How does a binder grip a run of β-strands where threonines and charged residues lie among hydrophobic side chains? Polar groups that lose their water need new partners, while nonpolar ones need a close fit. A nanobody faces this problem on 7,8-dihydroneopterin aldolase from Candidatus Peregrinibacteria. All structures and binding effects here are computed rather than measured.

Target: MSDLLTITDLELWTHIGVPKEERETEQRILVTVEMEIDAKAAAKSDDVKKSVNYSDVTNDLKELAKKERKTIERFAEDVAQMILKKYKTTAVTVTVKKFAIPGARHVTLTIIRTK

Starting nanobody: EVQLVESGGGVVQPGGSLRLSCAASGFKSSLGFLYWYRQAAGIERELIASIISVGVINYVDSVKGRFTISRDNSENTMYLQMNSLRAEDTGLYYCARPDATAVALYGKLLGATLYWGQGTLVTVSS

Predicted structure:
Amino acid sequence: MSDLLTITDLELWTHIGVPKEERETEQRILVTVEMEIDAKAAAKSDDVKKSVNYSDVTNDLKELAKKERKTIERFAEDVAQMILKKYKTTAVTVTVKKFAIPGARHVTLTIIRTK
Amino acid sequence: EVQLVESGGGVVQPGGSLRLSCAASGFKSSLGFLYWYRQAAGIERELIASIISVGVINYVDSVKGRFTISRDNSENTMYLQMNSLRAEDTGLYYCARPDATAVALYGKLLGATLYWGQGTLVTVSS
Repeated sequence: MSDLLTITDLELWTHIGVPKEERETEQRILVTVEMEIDAKAAAKSDDVKKSVNYSDVTNDLKELAKKERKTIERFAEDVAQMILKKYKTTAVTVTVKKFAIPGARHVTLTIIRTK
Repeated sequence: EVQLVESGGGVVQPGGSLRLSCAASGFKSSLGFLYWYRQAAGIERELIASIISVGVINYVDSVKGRFTISRDNSENTMYLQMNSLRAEDTGLYYCARPDATAVALYGKLLGATLYWGQGTLVTVSS
């Protein structure tokens, strides 16, 4: 049986957008990650190093946001691959909400990746 | 082998309620987009409800406010609570889930192959 660890609507500021002009200033995005973990192993040891440390995930996401990207698809993929590679997770769902230019509806992208 | 099995269908009077279940097995992960579709006789399957992620739940207008989709990841089961049923809700109800990798934009599934259950029949009649 697998358990989920979720970080919901983490606010990040990043340079993102297909048009070059859009990437010149930071934009607010909201990122949600749902990580499938083995919580029994973590609870048994009571050791953050043997579980997914959500403070570390949060800091990694903030660091990831410093890089410029054109698409939220690229951002979401980079998040998923970082989490799967760095943390003991078997699957991850990544949701990115981007608040579009004034007068446009926001965009929500969700991806699922497995190890 | 991947399986989805719907249950909970039956005959009910207008205004009644039913709770459908969709049990998943054989998937490598409890994560996934979860969909309910329905199909009236002679018509294409219609998406009626979805859970894409935490806080991304969508309904078509015809069921909004009457149907509630939910999931229990610990039991790898999805539910559809149907209240205030109407004759036009009659049909086969299917749960569906995409393969291991999936993308949704504006809550809409892009380019993924769905796994389907066998369907459970709901009949709303006086």

Numbering is sequential along each chain, with no antibody scheme. Every replacement is in the binder, and each trial is compared with the parent sequence, the best design so far.

Problem 1. Gly32 in CDR1 only grazes target Ile112. What is the binding consequence of p.Gly32Met?

Solution. Reduced binding is predicted. The variant cannot be placed reliably on the target, so its contacts offer no explanation.

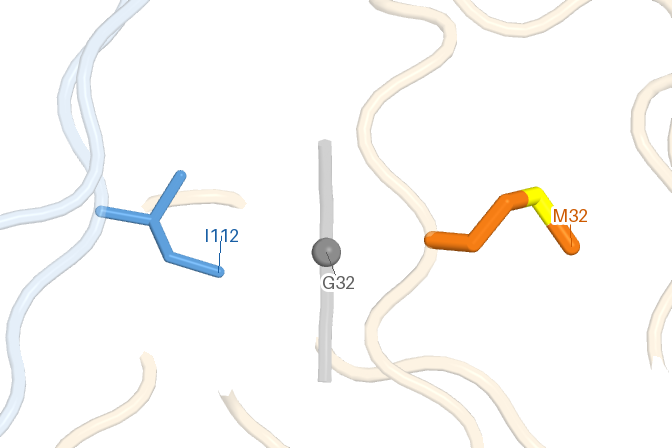
The p.Gly32Met variant is laid onto the parent's pose, with the old residue gray, the new orange and target Ile112 blue. Dashes in these pictures mark polar contacts in a single prediction; the text goes by what most predictions agree on, which may be fewer bonds.

Problem 2. Gly55 in CDR2 has no lasting target contact. Which way does affinity move with p.Gly55Val?

Solution. Sharply upward, in the prediction, and this becomes the parent sequence. Val55 rests against target Thr32, Thr95 and Lys97. Its compact, branched side chain probably fills vacant space beside the threonine methyl groups.

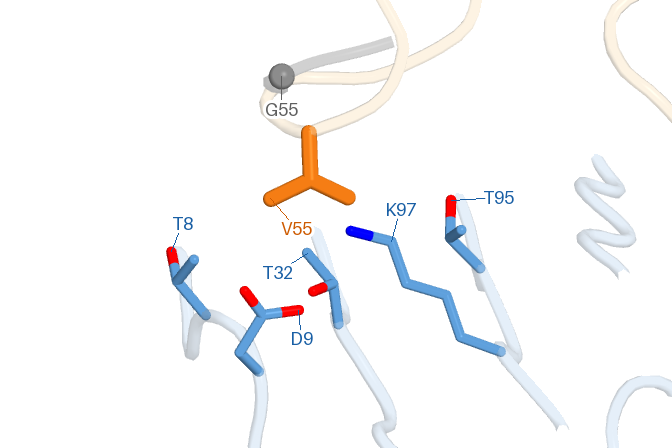
The p.Gly55Val replacement with target Thr32, Thr95 and Lys97.

Problem 3. Phe33 in CDR1 covers target Thr110 and Ile112. Tyr106 in CDR3 touches target Val107 and pairs backbones with Thr108. Would I regret ordering p.Phe33Ile + p.Tyr106Arg?

Solution. Probably; predicted binding gets worse. Arg106 keeps the tyrosine's contacts, but Ile33 loses target Thr110. Losing the broad ring at 33 may matter, though neither replacement is isolated.

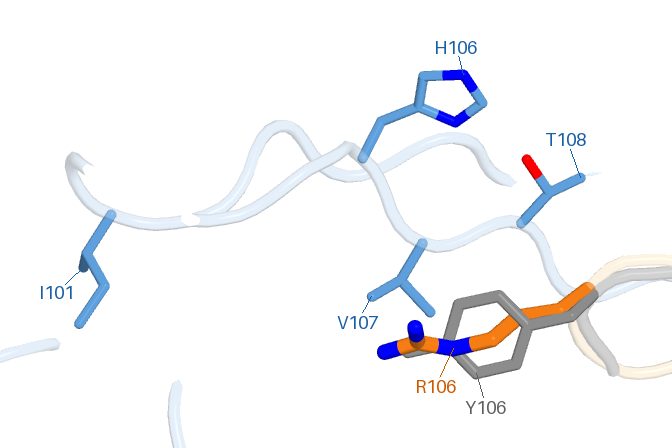
The p.Tyr106Arg replacement with target Val107 and Thr108.

Problem 4. In CDR3, Val103 touches target Ile111, while Tyr106 meets target Val107 and Thr108. Any binding benefit from p.Val103Thr + p.Tyr106Asn?

Solution. Yes, a predicted benefit, and both enter the parent sequence. Thr103 still touches target Ile111. Asn106 trades contact with target Val107 for an added hydrogen bond to the Thr108 backbone. Binder Thr101 and Ala102 also engage target Arg113. Better hydrogen bonding along the strand may explain the gain, which belongs to the pair.

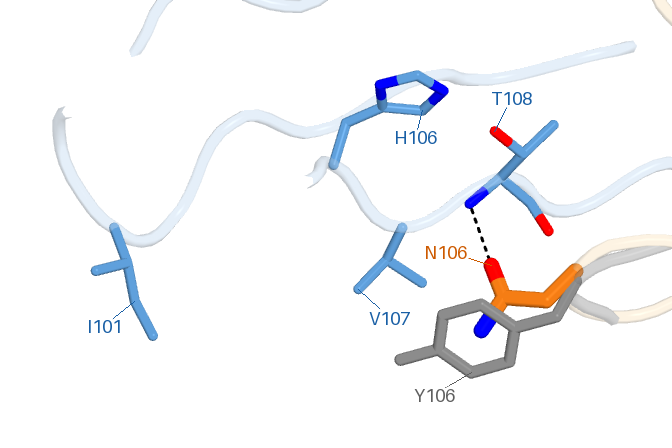
The p.Tyr106Asn replacement with target Val107 and Thr108.

Problem 5. In CDR3, Thr101 leans on target Arg113, and Leu105 on target Leu109. How does binding shift, if at all, with p.Thr101Asn + p.Leu105Ile?

Solution. Predicted binding hardly shifts, so the parent sequence stays. Both contacts survive, and Asn101 hydrogen-bonds to the backbone of target Thr114, perhaps merely replacing a bond to water.

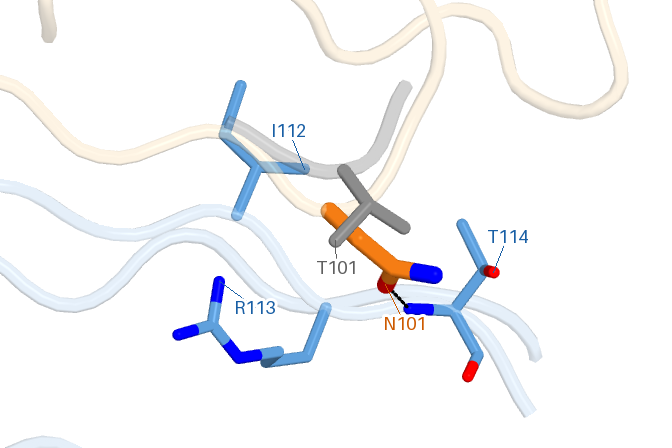
The p.Thr101Asn replacement with target Arg113 and Thr114.

Problem 6. Phe33 lies against target Thr110 and Ile112. What does p.Phe33Tyr mean for binding?

Solution. Reduced binding is expected. Tyr33 keeps both contacts and hydrogen-bonds to the backbone of target Thr110. However, binder Ala102 loses its bonds to target Ile112 and Arg113, and binder Thr101 leaves that arginine. Accommodating the hydroxyl seems to displace CDR3.

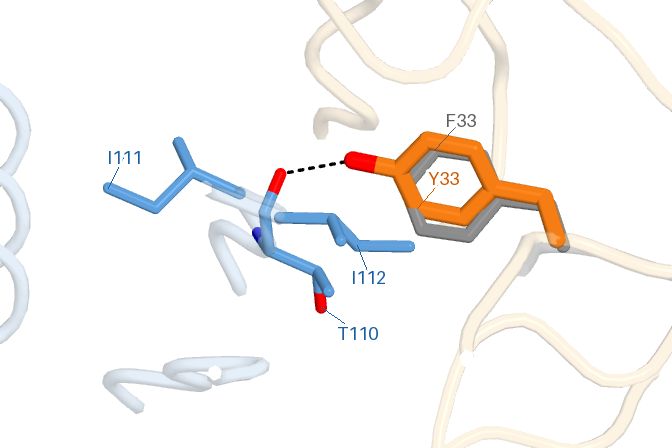
The p.Phe33Tyr replacement with target Thr110, Ile111 and Ile112.

Problem 7. Ala104 in CDR3 pairs backbones with target Thr110. In which direction does p.Ala104Ile move affinity?

Solution. Predicted affinity moves steeply downward. The backbone bond persists, so the contacts do not explain the drop; a bulkier side chain may fit poorly here.

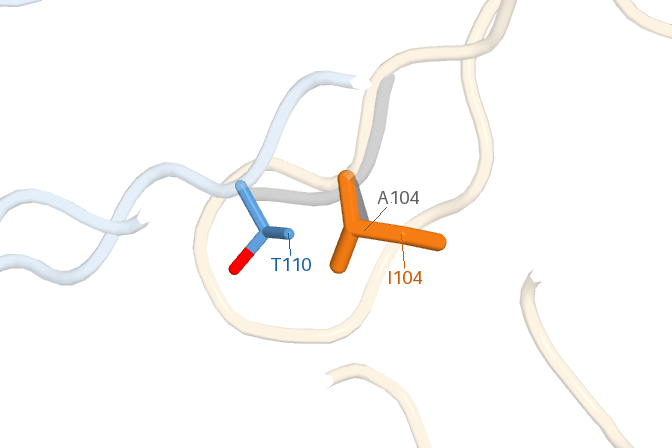
The p.Ala104Ile replacement with target Thr110.

Problem 8. Val55 sits against target Thr32 and Thr95. Is p.Val55Leu an order I would regret?

Solution. Probably; modelled binding gets far worse. Leu55 keeps target Thr32 but exchanges Thr95 for Thr8. Although also hydrophobic, leucine is longer and apparently overshoots the space valine fills.

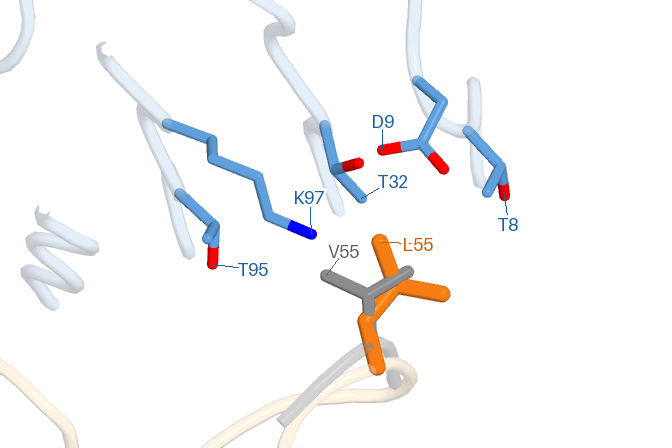
The p.Val55Leu replacement with target Thr8, Thr32 and Thr95.

Problem 9. With Val55 again on target Thr32 and Thr95, is there any benefit from p.Val55Trp?

Solution. None; it is a large predicted liability. Trp55 instead touches and hydrogen-bonds to target Thr8, while binder Ser53 loses its bond to target Thr95. The indole is probably too large to sit without disturbing CDR2.

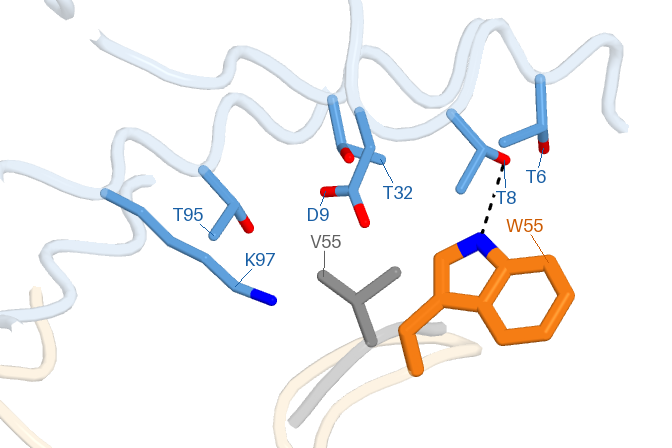
The p.Val55Trp replacement with target Thr8, Thr32 and Thr95.

Problem 10. Lys28 in CDR1 touches target Thr114 and hydrogen-bonds to the backbone of target Lys115. Ala104 pairs with target Thr110. How, if at all, does p.Lys28Thr + p.Ala104Leu shift binding?

Solution. Computed binding shifts downward. Thr28 has no stable hold on the target, while Leu104 keeps the backbone bond. Binder Thr103 gains a bond to target Arg113, and binder Asn106 touches target Val107. Lost reach at 28, added bulk at 104, or both could be responsible.

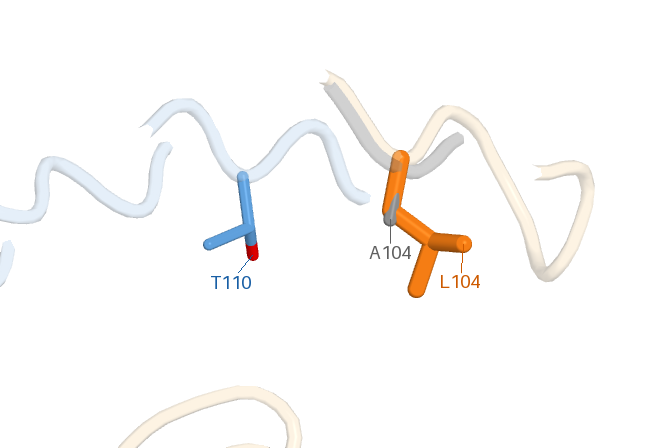
The p.Ala104Leu replacement with target Thr110.

Problem 11. Gly32 lightly brushes target Ile112. How would you summarise the effect of p.Gly32Glu?

Solution. Greatly reduced binding is predicted. Glu32 also scarcely reaches that isoleucine, and binder Leu31 gains contact with target Glu34, which leaves the loss unexplained. Taken with the methionine result, it suggests that the loop needs glycine's smallness or backbone freedom.

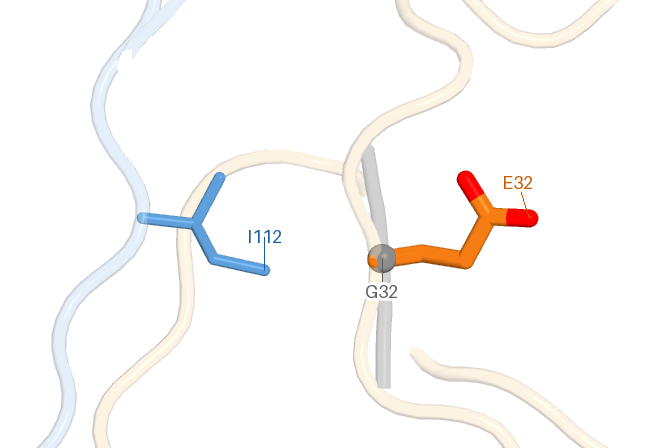
The p.Gly32Glu replacement with target Ile112.

Problem 12. Phe33 meets target Thr110 and Ile112, and Val55 meets target Thr32 and Thr95. Where does affinity go with p.Phe33Leu + p.Val55Tyr?

Solution. Far downward, as modelled. Leu33 keeps both contacts and binder Asn106 gains target Val107, but Tyr55 moves to target Thr6 and Thr8, and binder Ser53 loses its bond to target Thr95. The resemblance to tryptophan suggests crowding at 55, though Leu33 may contribute.

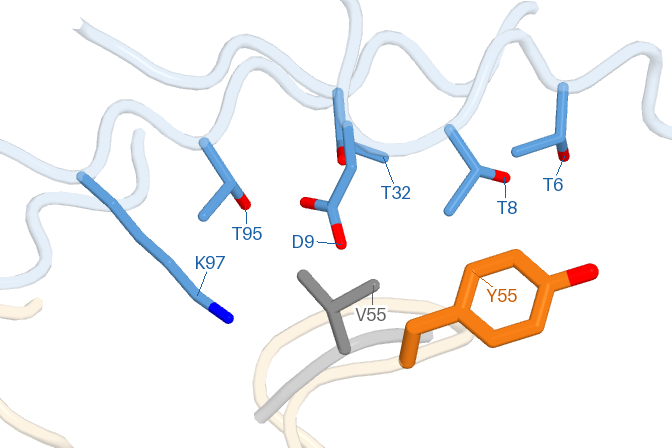
The p.Val55Tyr replacement with target Thr6, Thr8, Thr32 and Thr95.

Problem 13. Leu31 in CDR1 nestles among target Leu4, Ala91 and Val92, while Phe33 covers target Thr110 and Ile112. Would I regret choosing p.Leu31Trp + p.Phe33Ile?

Solution. Probably; binding is predicted to weaken. Trp31 keeps target Leu4 but trades Ala91 and Val92 for Glu36, and Ile33 again loses target Thr110. Binder Ser30 loses a bond to target Glu36 and binder Asn73 leaves target Leu4, although Asn106 gains target Val107. Either replacement could spoil the hydrophobic fit.

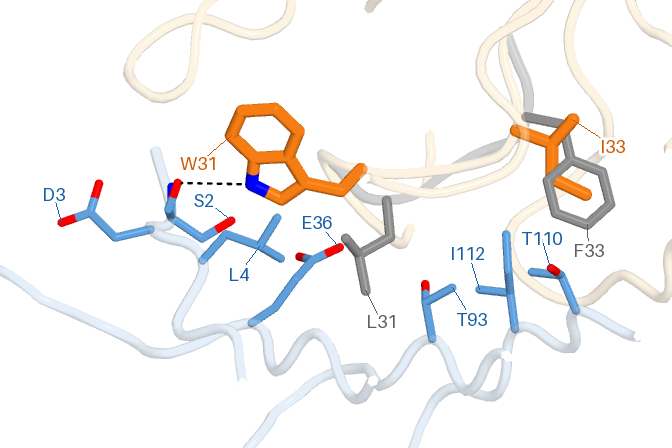
The p.Leu31Trp + p.Phe33Ile replacements with target Leu4, Glu36, Thr110 and Ile112.

Problem 14. Thr101 rests on target Arg113. Any benefit from p.Thr101Asn alone?

Solution. Neither benefit nor harm is predicted, and the parent sequence stays. Asn101 keeps that contact and hydrogen-bonds to the backbones of target Ile112 and Thr114. Binder Ala100 and Asn106 gain target Thr114 and Val107, respectively. The cost of shedding water may cancel these additions.

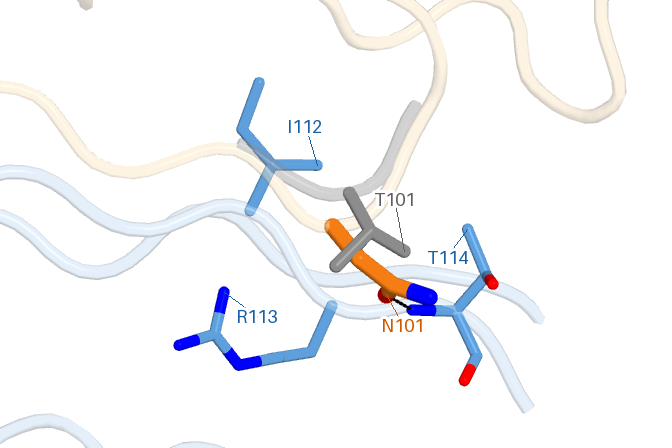
The p.Thr101Asn replacement with target Ile112, Arg113 and Thr114.

Problem 15. Pro98, at the base of CDR3, makes no consistent target contact. Can you tell how binding shifts, if at all, with p.Pro98Thr?

Solution. It shifts upward in the prediction, and the replacement is kept. Thr98 makes no consistent contact either, but binder Leu31 gains target Ile112 and Asn106 gains target Val107, while Thr101 leaves target Arg113. The effect is presumably indirect: removing proline's ring may let the loop settle differently.

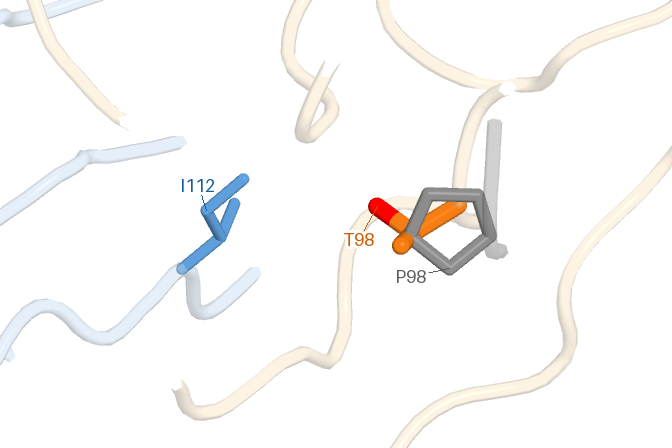
The p.Pro98Thr replacement with target Ile112.

The best design overall carries p.Gly55Val + p.Pro98Thr + p.Val103Thr + p.Tyr106Asn. It is predicted to bind far better than the start, with a confidently modelled interface.

Final nanobody: EVQLVESGGGVVQPGGSLRLSCAASGFKSSLGFLYWYRQAAGIERELIASIISVVVINYVDSVKGRFTISRDNSENTMYLQMNSLRAEDTGLYYCARTDATATALNGKLLGATLYWGQGTLVTVSS

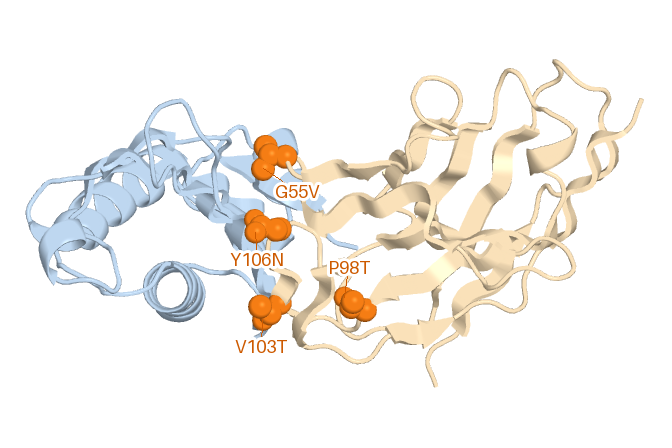
The whole final complex, with the target pale blue, the binder pale orange and side chains that differ from the start as orange spheres.

The predictions favor a binder whose CDR3 pairs with the target's strand, through the backbones of Ala102, Ala104 and Asn106 against target Ile112, Thr110 and Thr108. They prefer Thr103 and Asn106 as a pair and threonine over proline at 98, and accept threonine or asparagine at 101. In CDR2, they favor compact valine at 55 against target Thr32 and Thr95, with Ser53 and Val54 hydrogen-bonding to target Thr95 and Glu34. In CDR1, Leu31 and Phe33 supply hydrophobic packing, while Ser29 and Ser30 bond to target Glu36.

They disfavor long or aromatic side chains at binder position 55, added bulk at Gly32 or Ala104, and a hydroxyl on Phe33. An extra hydrogen bond does not by itself improve predicted binding, especially when it comes at the expense of the strand pairing.